Mutations in a minibinder against a pomegranate Rx N-terminal domain-containing protein

The target is an Rx N-terminal domain-containing protein from Punica granatum.

Target sequence: MAFVDLAVSTAVDIAKSMIVPVGRQFGYALFYKRNIQALKGELEKLHDARVGFETRCDAAVRNGEIVENEVSKWLDDVMTEEENANKQLKDWKVVMKRCFHGWIPNPKTRYVIGRKAKKVMLAIQELRGEGNFQVISHPDVPEGAVIDPTTFQISVKNKLTFYGSISPR

Starting minibinder sequence: DEDERRWDRFMREYATLRDRLADRVDILERRRREGDPDAVTDALREVIALIRELISLPYAFMNDAD

This is the structural model for those sequences.
């Protein structure tokens, strides 16, 4: 008697508590928070990579070099994605606060934003993976220049510190 | 929006399981009043199985990040 009656009463009590609509207890806030923080982390890494490459490219240009087209394209794509990600983060923050005094169903909105944050984070990860350039620039070669293998009196470059490579167009 | 459709599908699945659980609880309580031990045991097993499904479904949905 005791075990069967207790088991039935316990199961009925648990079941009746679960007939109540789904609430906040299933972690939808944690899903949203986790994915937003992951996006912010990847965005910071993307920004740091862009700044690092921009510094190297600026130095190369000051040394009379031309930045490779693939590097310039990647830097533009990264800047665009940073702007997109920052705009979405701001918009999502407004959506979460503007919920008509809290009237919008928070679990659905948090789930949808969390999914979108993950998609943006994965796009950022892909861009970071594309930024593995071994060569970022090449020397500026004057238009129409003919490479003469003048193998000679080259003497020591250090002694003649002049503008051998600068040419007007 | 695919994410909104995925949420709406999850809510329908959850609501369906919740309705089934409510039905099986009514059956269990009826069989308990009728006093047939085998019928009570069978109805109890069905209630417990649905409780397990309802506990599992939100976690599977949240962890299935596709």

All structures and outcomes described here are computed, and none comes from a binding measurement.

The first candidate carries R18W, in the binder's helix 1, and underperforms the starting design in silico. R18 lies against target I19, whereas with tryptophan the binder cannot be placed reliably. The bulky ring may fit poorly there, but no contacts are available to confirm this.

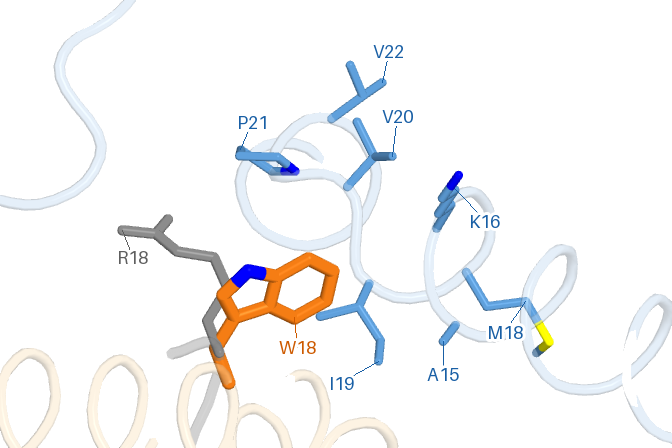
R18W near target M18, I19 and V22, with the old side chain gray, the new one orange and target residues blue. These views use one predicted model apiece and draw its polar contacts as dashes; the description keeps to bonds found in a majority of the models.

R6K and L28E, both in helix 1, together reduce predicted binding. R6 sits near the like-charged target R115, and L28 rests on target V8. No dependable pose emerges. Lysine keeps the positive charge, while glutamate brings a charge to a nonpolar contact, a plausible but unisolated cause.

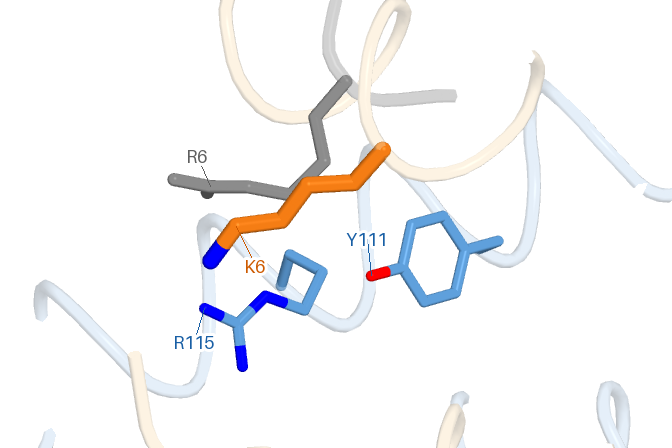
R6K beside target Y111 and R115.

With D3S and E4A, at the start of helix 1, the modelled interaction gets weaker. D3 forms salt bridges with target R115, K116 and K119, and E4 touches target K108. The binder's position becomes uncertain, possibly because two acids are removed from beside a strongly basic patch.

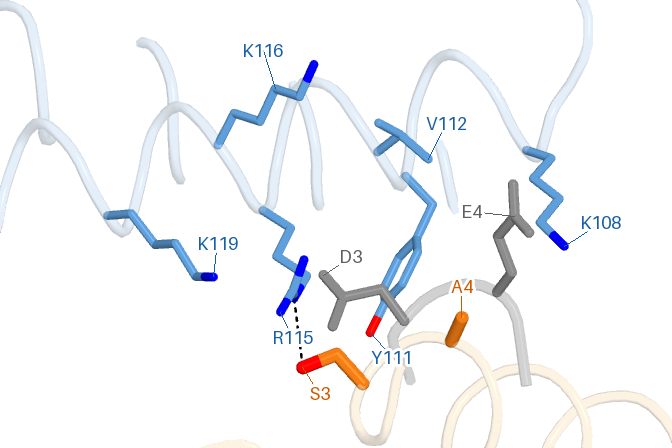
D3S and E4A facing target K108, V112, R115, K116 and K119.

F61A, in helix 2, leaves predicted binding about unchanged. Phenylalanine packs against target Y111, and alanine still touches that residue while making a backbone hydrogen bond to it. The ring appears dispensable in this background, and the starting design remains the running best.

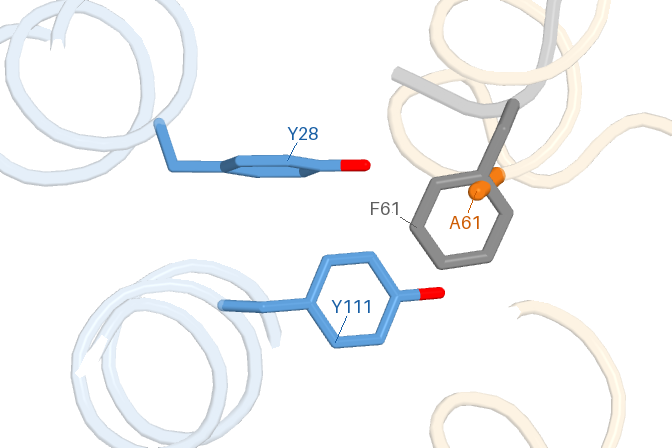
F61A with target Y28 and Y111.

The calculation is likewise indifferent to L44F in helix 2. The larger side chain keeps leucine's contacts with target A7 and V8 and also reaches A11. Elsewhere, binder R18 gains a hydrogen bond to the backbone of target I19, while binder I55 leaves target M18. These changes may cancel, and the mutation is not kept.

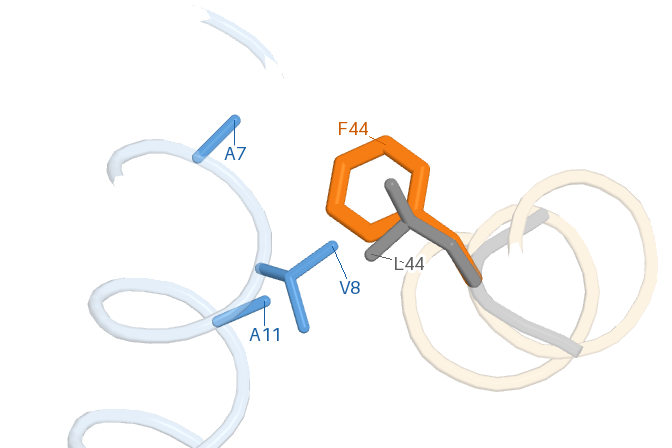
L44F beside target A7, V8 and A11.

R18V in helix 1, combined with D66Q in the C-terminal tail, is disfavored by the calculation. Originally R18 touches target I19 and the backbone of D66 hydrogen-bonds to target R115. The candidate yields no trustworthy pose, so contacts cannot explain the loss or assign it to either mutation.

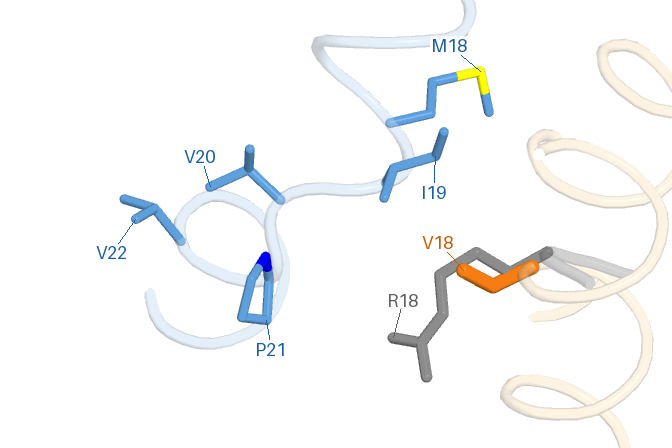
R18V near target M18, I19 and V22.

P58H, in helix 2, greatly improves predicted binding. Proline contacts target F26, whereas histidine packs against target R24 and hydrogen-bonds to target Y28. Binder Y14 moves from target V22 to R24, and binder E4 and R6 gain packing on target V112 and R115, respectively. A polar ring probably suits this partly polar site, and removing proline may also relax the helix. This candidate becomes the running best.

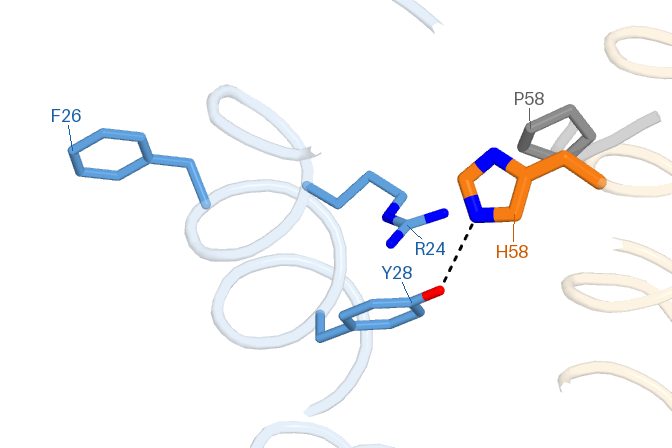
P58H among target R24, F26 and Y28.

Adding E4D and L28A in helix 1 makes the modelled interaction much weaker. The shorter acid keeps target K108 but loses V112, and alanine no longer holds target V8. Binder Y14 also loses target R24, and binder F61 and M62 lose contacts with target Y111. Both mutations trim packing, so either could be responsible.

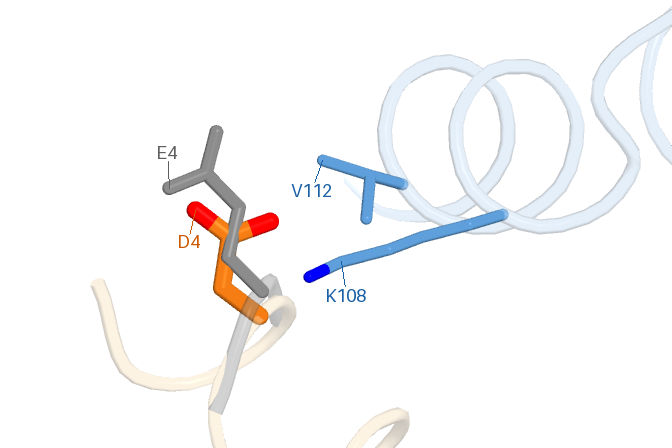
E4D beside target K108 and V112.

H58Y, in helix 2, underperforms the running best in silico. Tyrosine settles against target V22 and F26, giving up histidine's contacts with target R24 and Y28. Binder Y14 again leaves R24, which suggests that the larger ring cannot sustain the arrangement histidine supports.

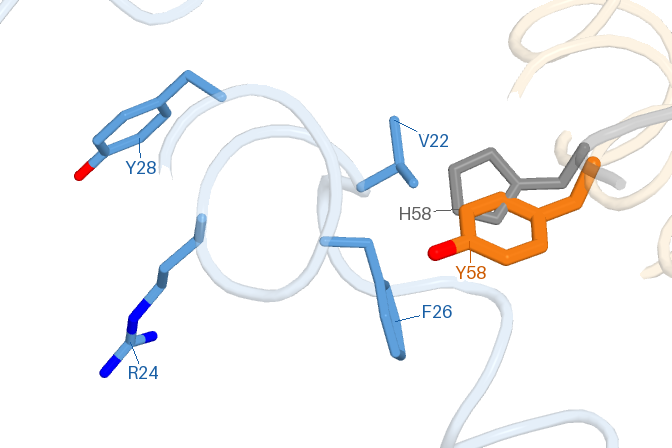
H58Y among target V22, R24, F26 and Y28.

R32H in helix 1 and I55A in helix 2 are together strongly favored by the calculation. Histidine retains arginine's contact with target V8 and adds packing and a hydrogen bond to target D5. Position 55 only grazes target M18 before and after, while binder L21 gains target I19. The D5 contact is a plausible source of the gain, although neither mutation is tested alone. Both join P58H in the new running best.

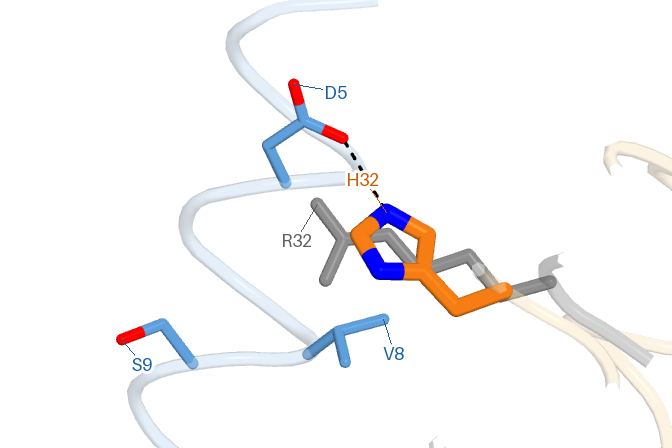
R32H beside target D5, V8 and S9.

Predicted binding falls sharply with E4P and E29D, both in helix 1. Proline touches target V112 but loses K108, and it may disturb the helix. Aspartate seems too short to replace E29, as the salt bridge to target K16 disappears and target V12 is only brushed. Their separate effects are unknown.

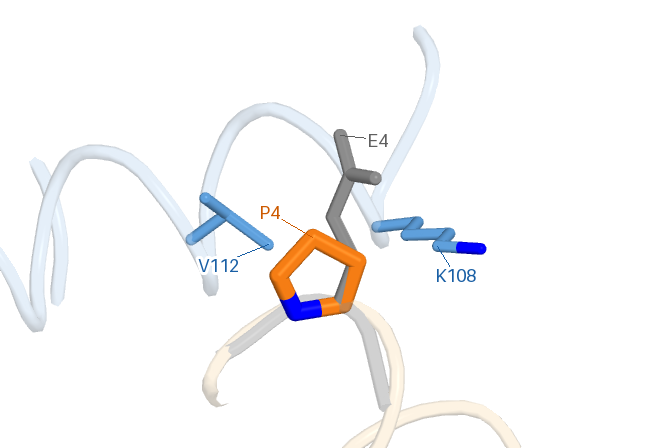
E4P beside target K108 and V112.

H58V, in helix 2, makes the modelled interaction far weaker. Histidine packs against target R24, whereas valine finds no stable partner. Binder Y14 loses R24 too, and binder W7 and F61 lose target Y28. New contacts with target F26, from binder F10 and M62, apparently do not compensate. Proline, tyrosine and valine at position 58 all miss R24, suggesting that this contact contributes to histidine's advantage.

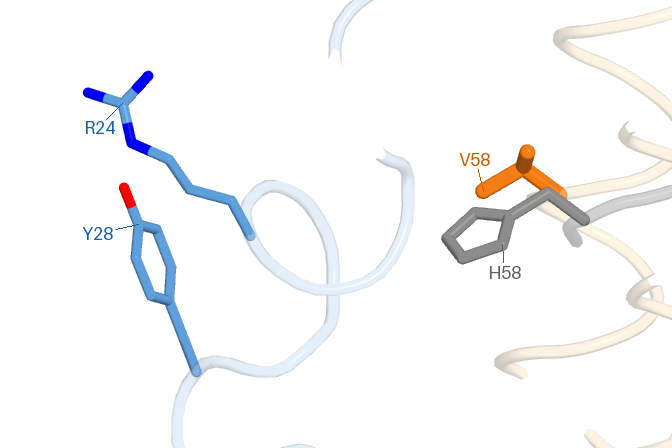
H58V with target R24 and Y28.

The helix 1 pair D3E and R18S underperforms by a wide margin in silico. Glutamate keeps the salt bridges to target R115 and K119 but drops the one to K116. Serine scarcely reaches target I19, on which arginine rests. Contacts with target R24 and Y111 are also lost elsewhere. Acid length or reach at position 18 may matter, but the pair does not separate them.

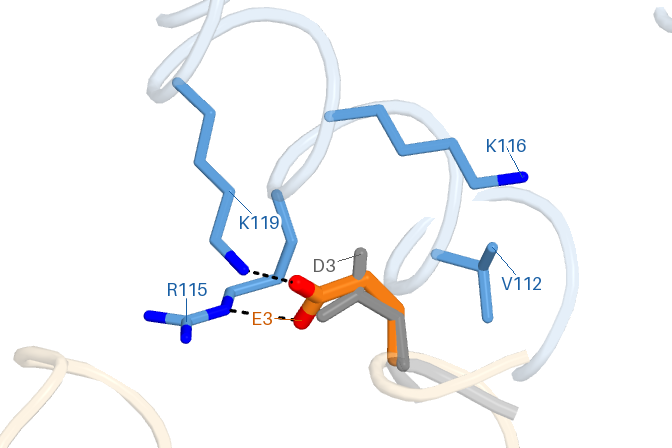
D3E facing target V112, R115, K116 and K119.

E4V with Y14H, both in helix 1, reduces predicted binding. Valine keeps target V112 but not K108. Y14 hydrogen-bonds to the backbone of target M18 and packs against target R24, whereas histidine trades both for target V22. Binder H58 also leaves R24, hinting that positions 14 and 58 support each other, though E4V may share the cost.

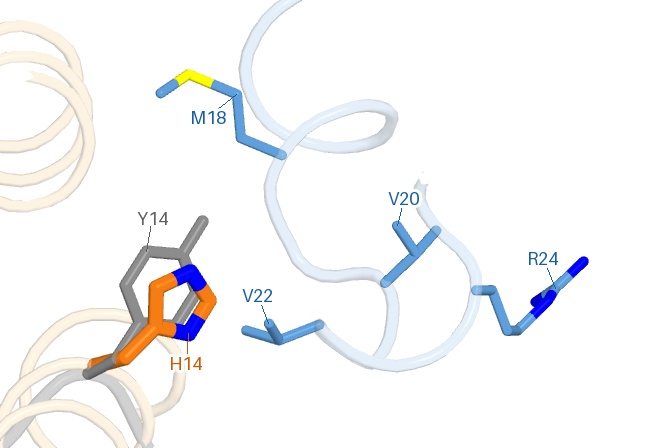
Y14H among target M18, V20, V22 and R24.

I51Q, in helix 2, is strongly disfavored by the calculation. Isoleucine packs against target I14, A15 and M18. Glutamine loses A15 and hydrogen-bonds to the backbone of target A11, while binder F61 and M62 lose contacts with target Y111. One hydrogen bond probably cannot offset placing a polar amide in this hydrophobic patch.

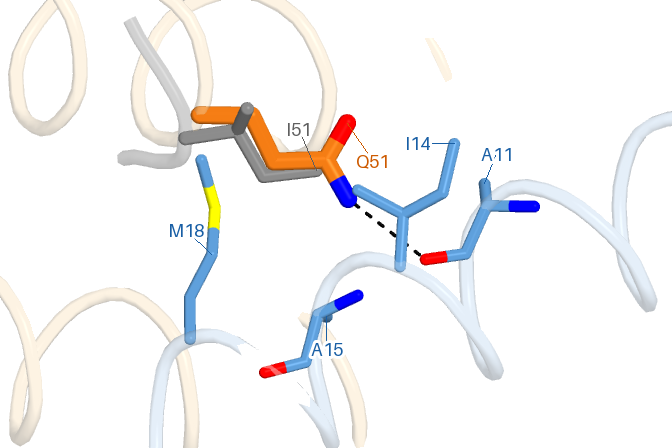
I51Q against target A11, I14, A15 and M18.

With R18L in helix 1 and F61V in helix 2, predicted binding is greatly reduced. Leucine preserves the contact with target I19. Valine still touches target Y111 but loses the backbone hydrogen bond to it and the packing on target Y28, and binder M62 moves from Y111 toward target G27. Because F61A was tolerated in the starting design, losing the ring is not an established cause.

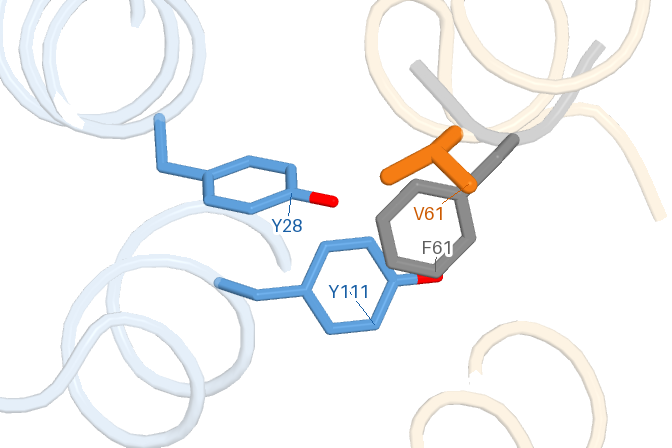
F61V with target Y28 and Y111.

D64W, in the C-terminal tail, leaves the modelled interaction much weaker. The backbone of D64 hydrogen-bonds to target R115, whereas tryptophan lies against target K33 in a shifted pose. Binder D3 loses target V112 and its salt bridges to target R115 and K116. The large ring may draw the binder away from the basic patch.

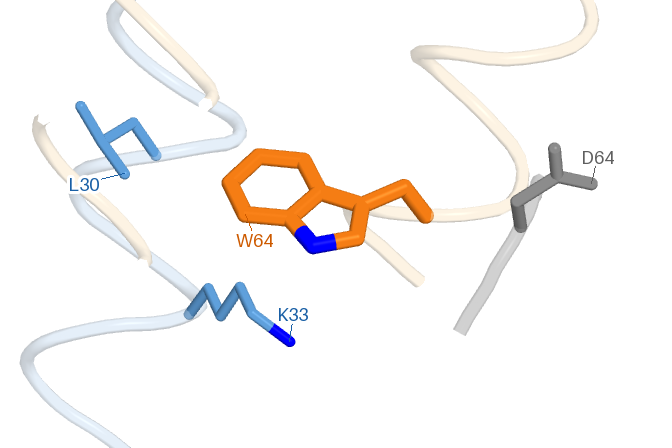
D64W near target L30 and K33, with the old binder overlaid on the new pose.

The best design overall carries R32H, I55A and P58H. It far outperforms the starting design in silico, and its interface is predicted with confidence.

Final minibinder sequence: DEDERRWDRFMREYATLRDRLADRVDILERRHREGDPDAVTDALREVIALIRELASLHYAFMNDAD

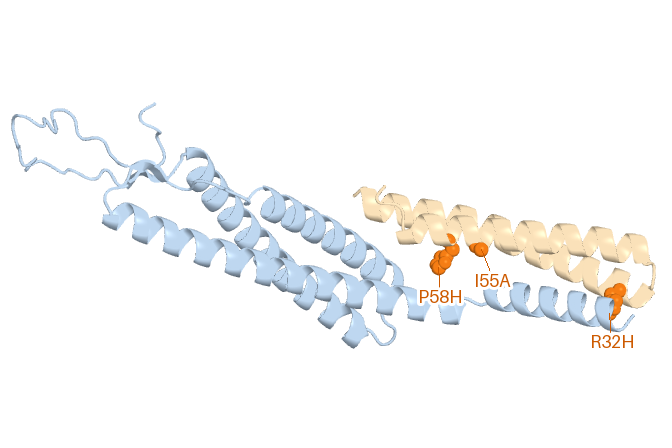
The whole final complex, with the target pale blue, the binder pale orange and the side chains that differ from the start as orange spheres.

The predictions favor a binder that covers the target's hydrophobic surface and matches the polar residues around it. Nonpolar binder L21, V25, L28, I51 and L54 cover target V8, V12, I14, A15, M18 and I19, with the clearest evidence at position 51. Binder W7, F61 and M62 pack on target Y28 and Y111. Acidic binder D1, D3, E4 and D8 face target K108, R115, K116 and K119, and binder E29 reaches target K16. Histidine is the preferred residue of those tried at position 58, where it joins binder Y14 on target R24. Binder H32, which hydrogen-bonds to target D5, is favored in combination with A55.

The calculations argue against glutamine at binder position 51, proline, tyrosine or valine at 58, and tryptophan at 18 or 64. They also discourage removing or resizing the acids at 3, 4 and 29, replacing L28 or Y14, and substituting smaller residues for R18, although that evidence comes only from paired mutations.